Fitting a Nanobody to an Archaeal DUF488 Protein

How does a binder grip a surface where oily side chains lie among lysines? This site on an archaeal DUF488 domain-containing protein offers isoleucines, tyrosines, a proline and a phenylalanine, and a partner must cover them while accommodating the charges nearby. Every structure and binding outcome here comes from computation, and none is measured.

The target sequence is: MLKESYVAKLKTLPKNAIKIAVGYPSIFSPSNELLKQFNEIKNKLMKKGMAESEARKKAWQQTDFKQRYQKEINSKPDVITKLKEIKKLAEKEEVYLYCYCGKKPCHRFLLIDMIQKLKE

The starting nanobody is: QVQLVESGGGLVQAGGSLRLSCAASGSISSRNNMGWYRQAPGKERELVAAIESILGSAYYADSVKGRFTISRDNAKNTVYLQMNSLKPEDTAVYYCAAERYPGIFDYWGQGTQVTVSS

The two are predicted to dock like this:
């Protein structure tokens, strides 16, 4: 089973759960450039009074975050190899991909989708 | 109860190599993520490399990518940093770090000095 989590929820997971960090410093972290552009847009919208959750959604759309992140990951053969390892591990174990905070949207959900669509 | 003991630092000429070791003991196990950080005088401590405990994947700062290699010997509970093609800019105190809880590097060694002369 492959699921997501975040740091504040990790101690509520089953004791035998396998927990894999996908936020900085991880090979799965979005590039610094992508994160910088995302955060600049998000913070600007929040300064104008937008709620953080709405600002995140708009920043995600305006940066084309999904397609850019997927391209970053797909361009790295060593990272793809590790995604295949996660898929194989999740066939036998309860695997959780986690970031520091539980905010949405987030790349941890993109990773789960990418792993589920991987060909053996 | 937790101890991280670095070794392998020293003085080396530019272009040279060093291998740092960090022996972990106490409650730190092969299931804990570990890393190397460094701090030069007057600068903030910065990440050099980290190794993820489940997949064995390694993350590197851009400034060291291709020159440094992090590795781990789970049987010895030891993490290594092989430093090749050293530059004067690599001069710093190098710290081993380990997660106490997932997502938080909370344990630190005493540090080992690396000095790269031109």
């Amino acid at each position: 089973m492959l699921k997501e989590s975040y740091v504040a929820k990790l101690k509520t997971l089953p004791k035998n759960a396998i927990k894999i960090a996908v936020g900085y410093p991880s090979i799965f972290s979005p590039s610094n450039e992508l994160l910088k552009q995302f955060n600049e847009i998000k913070n600007k919208l929040m300064k104008k009074g937008m709620a953080e959750s709405e600002a995140r959604k708009k920043a995600w759309q305006q940066t084309d975050f999904k397609q850019r992140y997927q391209k970053e990951i797909n361009s790295k053969p060593d990272v793809i190899t590790k995604l295949k390892e996660i898929k194989k591990l999740a066939e036998k174990e309860e695997v959780y991909l986690y970031c520091y905070c539980g905010k949405k949207p987030c790349h941890r959900f993109l990773l789960i989708d990418m792993i589920q669509k991987l060909k053996e | 109860q937790v101890q991280l003991v670095e070794s392998g630092g020293g003085l080396v000429q530019a272009g040279g190599s060093l291998r740092l070791s960090c022996a972990a003991s106490g409650s730190i196990s092969s299931r804990n993520n570990m890393g190397w950080y460094r701090q030069a005088p007057g600068k903030e401590r910065e990440l050099v490399a980290a190794i993820e405990s489940i997949l064995g994947s390694a993350y590197y700062a851009d400034s060291v990518k291709g020159r440094f290699t992090i590795s781990r010997d789970n049987a010895k509970n030891t993490v290594y940093l092989q430093m090749n093609s050293l530059k004067p800019e690599d001069t710093a105190v190098y710290y081993c770090a380990a997660e106490r809880y997932p997502g938080i590097f909370d344990y630190w060694g005493q540090g080992t000095q690396v000095t790269v002369s031109s």

Numbering runs sequentially along each chain, without an antibody numbering scheme. In the starting model, the binder's CDR2 residues I54, L55 and S57 meet a largely hydrophobic patch around target I20. Binder L47, A50 and Y59 gather around target P25, while P102 in CDR3 rests on target L10 and Y98. Mutations are always in the binder, and each candidate is compared with the parent sequence, the best design so far.

If the parent sequence acquires E52->P, L55->I and A58->Y, which way does binding move? Sharply downward, the model predicts, and no reliable pose emerges. Binder L55 normally nestles against target I20, F28, K82 and I86, with a backbone hydrogen bond to K82, whereas binder E52 and A58 only graze the target. Isoleucine's earlier branching may spoil that fit, or proline may distort CDR2.

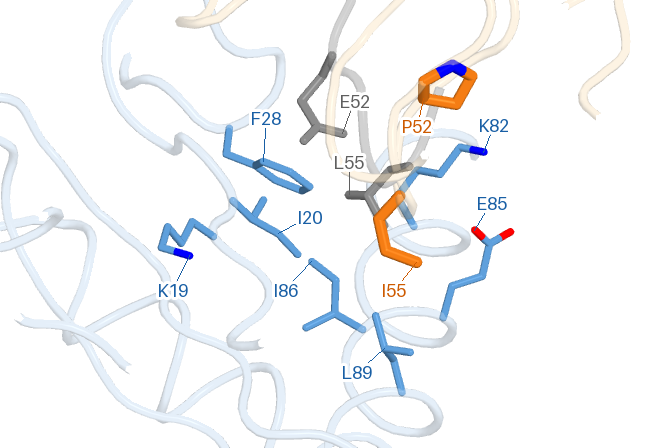
L55->I and E52->P near target I20, F28, K82 and I86, with old side chains gray, new ones orange and target residues blue. Each close-up shows one of several predicted models, with close polar atoms joined by dashes; the description keeps to bonds found in a majority of the models.

Does I104->L raise binding? It doesn't; predicted binding is flat. Neither side chain holds a steady target contact from this CDR3 position, so the swap has little to act on.

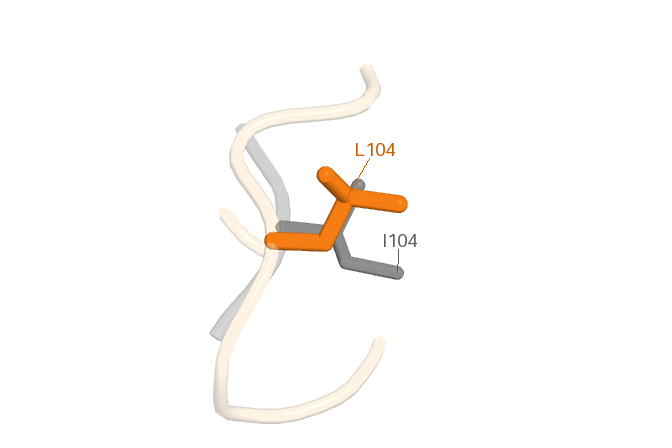
I104->L, with no target residue close enough to draw.

How do L55->W, Y59->I and G103->Y affect affinity? Predicted affinity falls steeply, and the complex cannot be placed with confidence. Tryptophan may overfill the space around binder L55, and isoleucine lacks the ring that binder Y59 lays on target Y24, P25 and S26. Tyrosine also adds bulk where glycine brushes target V7, Y98 and Y100. Any of these could be responsible.

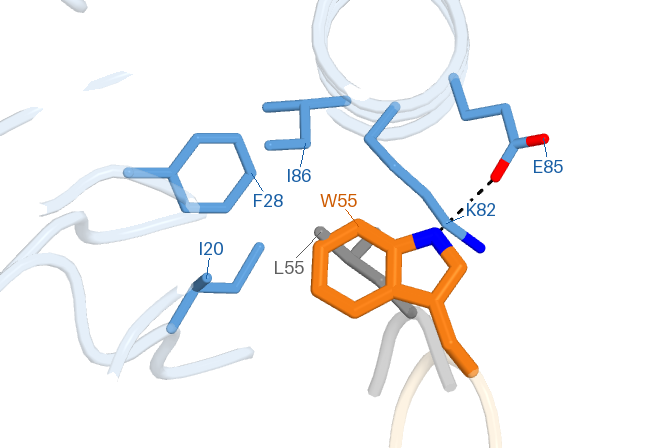
L55->W beside target I20, F28, K82 and I86.

What verdict do A50->S, L55->M and Y59->F deserve? Unfavourable; predicted binding goes down. Serine replaces alanine's packing on target P25 with a hydrogen bond to its backbone. Methionine loses target F28 and picks up E85, while phenylalanine keeps tyrosine's partners. Trading away hydrophobic contact may cost more than the new bond returns, though the mutations are not separated.

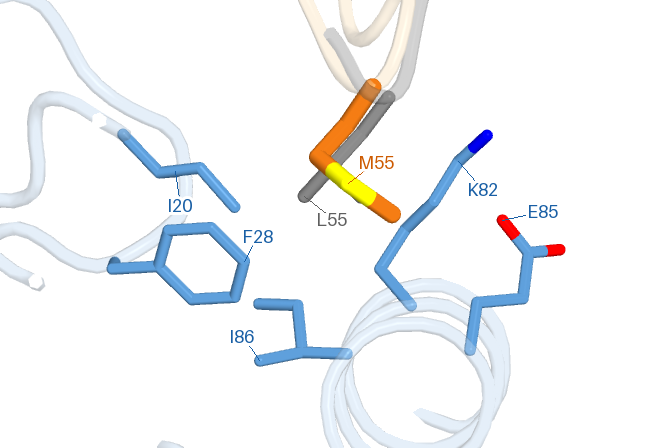
L55->M beside target I20, F28, E85 and I86.

Would dropping Y59->W from the panel mean missing a better binder? No, it is predicted to bind about the same. Tryptophan covers target Y24, P25 and S26 just as tyrosine does, suggesting that this loop accepts a larger aromatic face without rewarding it.

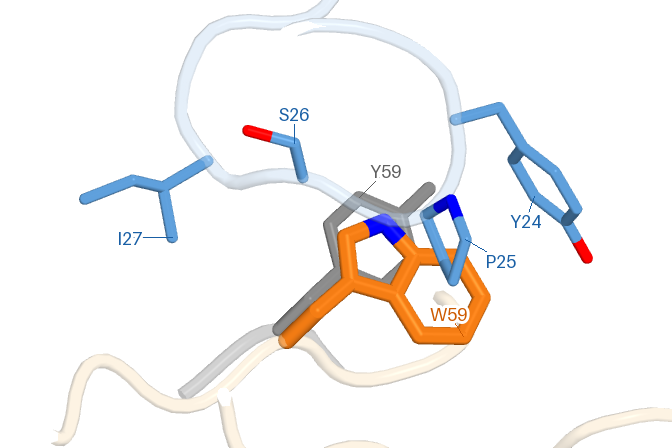
Y59->W against target Y24, P25 and S26.

Suppose CDR3 takes on E99->K, R100->S and Y101->E; where does binding go? Upward, in the prediction, and this candidate becomes the parent sequence. Binder K99 only skims target A21 and Y98, and binder positions 100 and 101 have no steady contact before or after. Their neighbours change more: binder P102 exchanges target L10 for K19, I104 gains target Y100, and G103 now makes a backbone hydrogen bond to target Y98. The loop seems to settle differently, although no single mutation can take the credit.

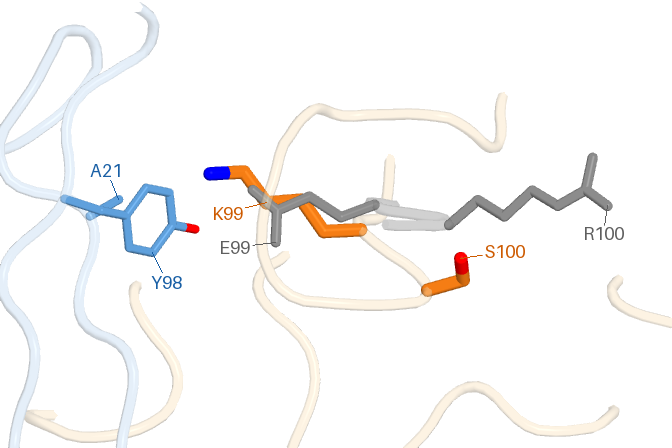
E99->K and R100->S, with target A21 and Y98.

On this new parent sequence, does I104->L strengthen binding? It doesn't; the prediction is again level. The position now touches target Y100, but leucine keeps that contact, so either hydrophobic shape appears adequate.

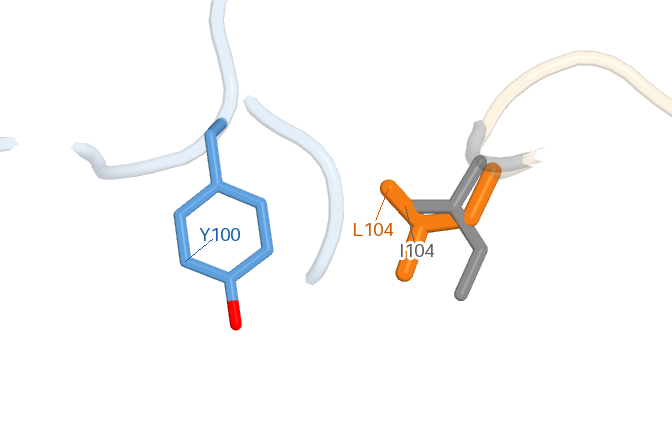
I104->L beside target Y100.

What does G103->R do to affinity? Computed affinity decreases. Arginine reaches target V7, but the backbone hydrogen bond to target Y98 disappears, and binder P102 slips from target K19 back to L10. Glycine, with no side chain and unusual backbone freedom, probably permits a close approach that arginine obstructs.

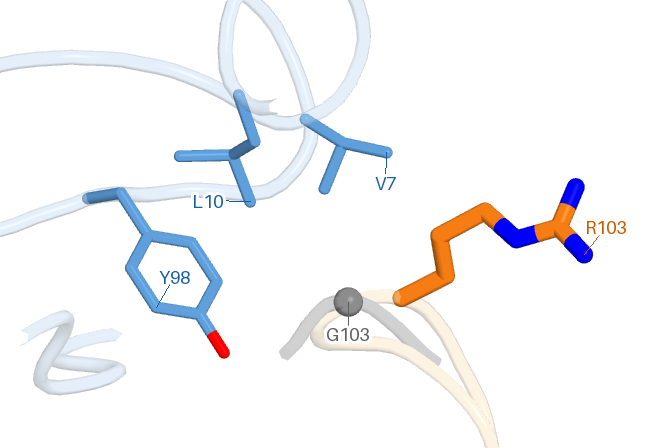
G103->R near target V7, L10 and Y98.

How should we judge A58->N? Unfavourably, since modelled binding declines. Both alanine and asparagine make only glancing contact with target I27, so the contacts do not explain the loss.

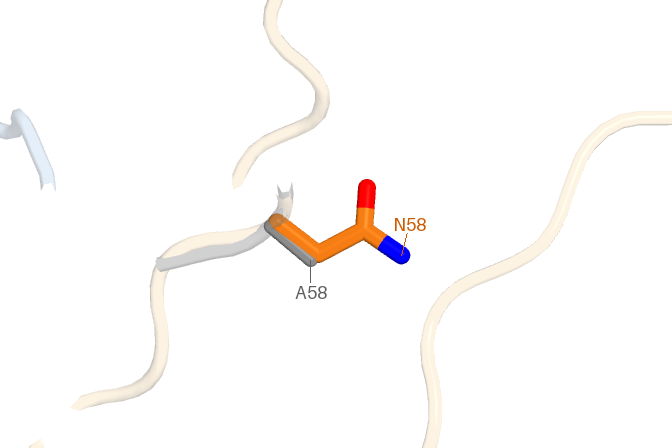
A58->N, with no target residue near enough to show.

Would we overlook a better binder by setting I54->S aside? No, it is expected to bind less well. Isoleucine spans target I18 and I20, while serine reaches only I20. A small polar group probably leaves too much of this hydrophobic strand uncovered.

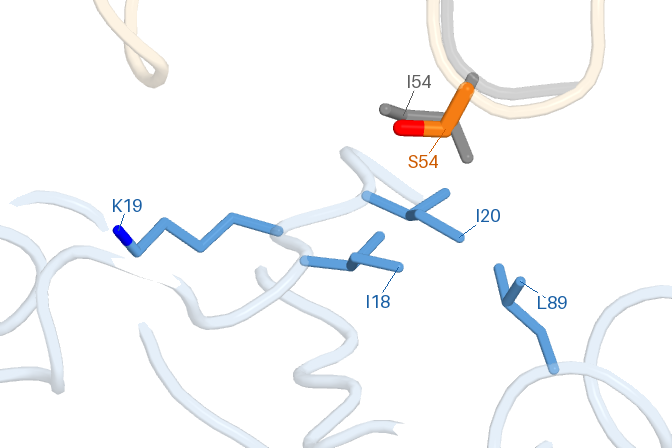
I54->S beside target I18, K19, I20 and L89.

With L55->V, Y59->N and G103->S in place, which direction does binding take? Far downward, by prediction, with no dependable pose. Valine shortens the side chain facing target F28 and I86, asparagine removes the ring over target P25, and serine replaces the glycine bonded to target Y98. All three contact regions change at once, so the blame cannot be divided.

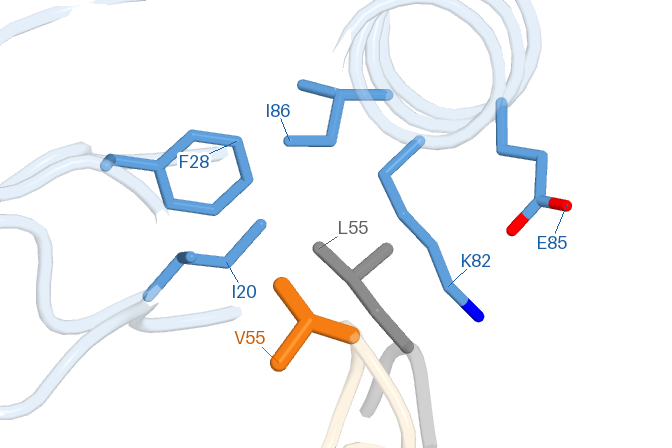
L55->V beside target I20, F28, K82 and I86.

Do S57->M, Y59->H and G103->Y improve binding? They don't; predicted binding drops heavily, and the model settles on no convincing arrangement. Methionine needs more room than the serine lying on target I27, and histidine gives target P25 a smaller, more polar ring. Tyrosine may crowd the approach to target Y98, as arginine seems to.

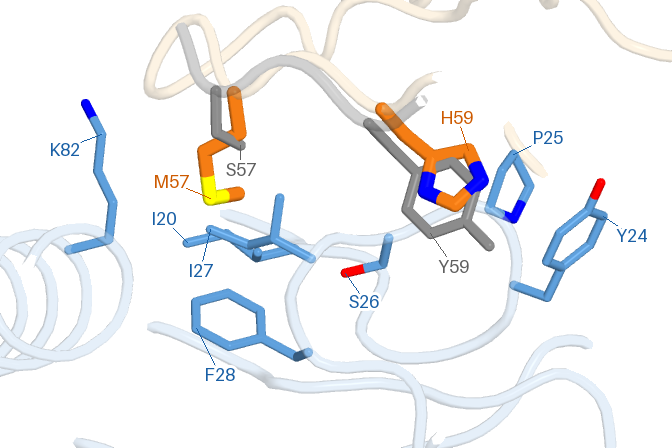
Y59->H and S57->M near target Y24, P25, S26 and I27.

What is the effect of S57->P, Y59->W and F105->L on affinity? A large predicted decrease, without a trustworthy pose. Tryptophan alone is tolerated in the earlier parent sequence, which turns suspicion toward the others. Proline may strain CDR2 beside target I27, and leucine removes a ring that lightly touches target P25.

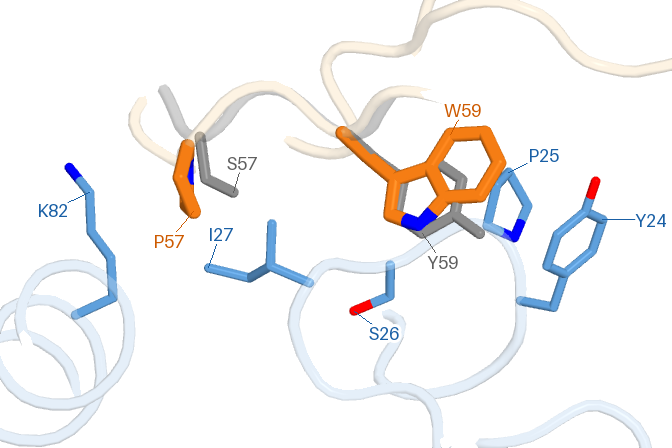
Y59->W and S57->P, laid onto the earlier design's pose, near target Y24, P25, S26 and I27.

What is the verdict on Y59->H, G103->L and F105->V? Strongly unfavourable; computed binding falls a long way. Histidine touches target I27 instead of Y24, P25 and S26, and neither leucine nor valine holds a steady contact. The hydrogen bond to target Y98 is gone, and binder P102 and I104 lose their partners too. CDR3 appears to let go, though no one mutation is isolated as the cause.

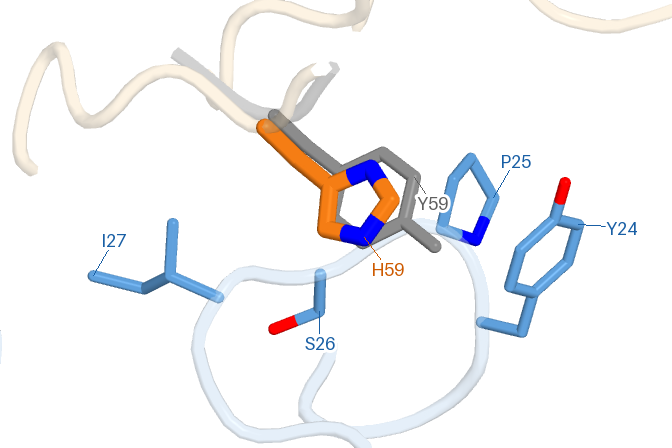
Y59->H near target Y24, P25, S26 and I27.

Would leaving out N33->D cost us a better binder? Yes, it is predicted to bind better, and it becomes the parent sequence. Neither residue at this CDR1 position steadily touches the target, so contacts offer no explanation. Added negative charge might suit a lysine-rich target, but that is only an inference.

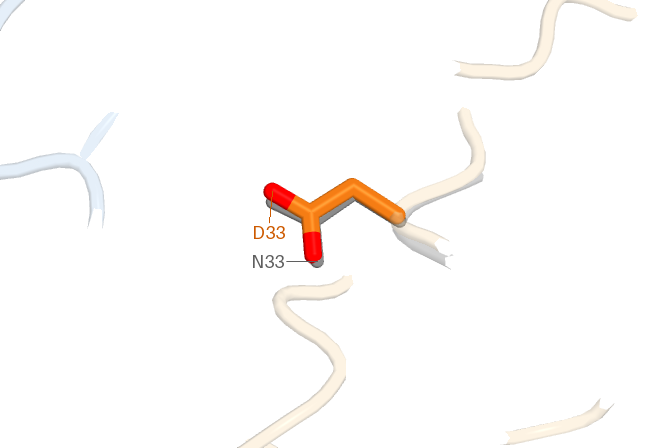
N33->D, with no target residue within drawing distance.

If we introduce A50->L, E52->Y and G103->W, where does binding head? Steeply downward, the model suggests, and the pose becomes uncertain. All three add bulk: at the alanine against target P25, at the glutamate grazing target I20, and at the glycine bonded to target Y98. Crowding is plausible, but we cannot say where.

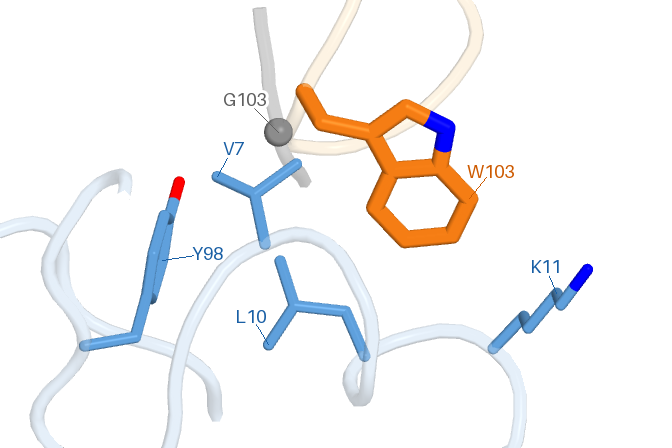
G103->W near target V7, L10, K11 and Y98.

The best design overall carries N33->D, E99->K, R100->S and Y101->E. It is predicted to bind far better than the start, with a confidently modelled interface.

Its sequence is: QVQLVESGGGLVQAGGSLRLSCAASGSISSRNDMGWYRQAPGKERELVAAIESILGSAYYADSVKGRFTISRDNAKNTVYLQMNSLKPEDTAVYYCAAKSEPGIFDYWGQGTQVTVSS

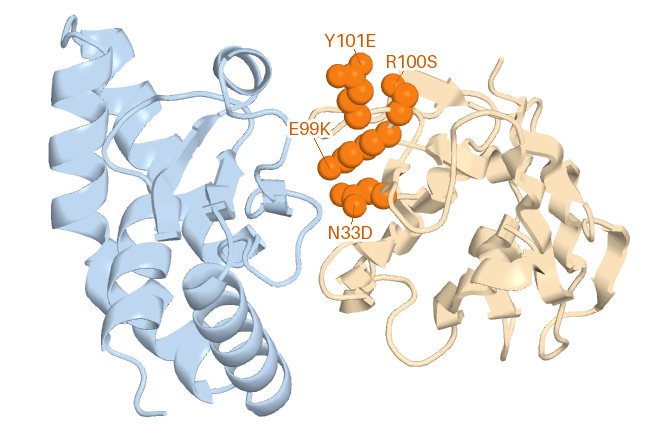
The whole final complex, with the target pale blue, the binder pale orange and side chains that differ from the start as orange spheres.

So what does this target want? The predictions favor hydrophobic CDR2 side chains, with binder I54 across target I18 and I20, and L55 against target I20, F28, K82 and I86. Around target P25 they favor tyrosine or tryptophan at binder position 59, supported by L47, A50 and F105, with small S57 beside target I27. In CDR3 they favor P102 on target K19 and Y98, glycine at 103 for its backbone bond, and isoleucine or leucine at 104 against target Y100. They also favor binder D33 and the K99, S100 and E101 combination, although these make little direct contact.

The predictions argue against serine at binder position 54, asparagine at 58 and arginine at 103. Every candidate that replaces binder L55 or G103, or puts histidine or a nonaromatic residue at 59, also fares worse, but nearly all carry several mutations, so those warnings are less specific.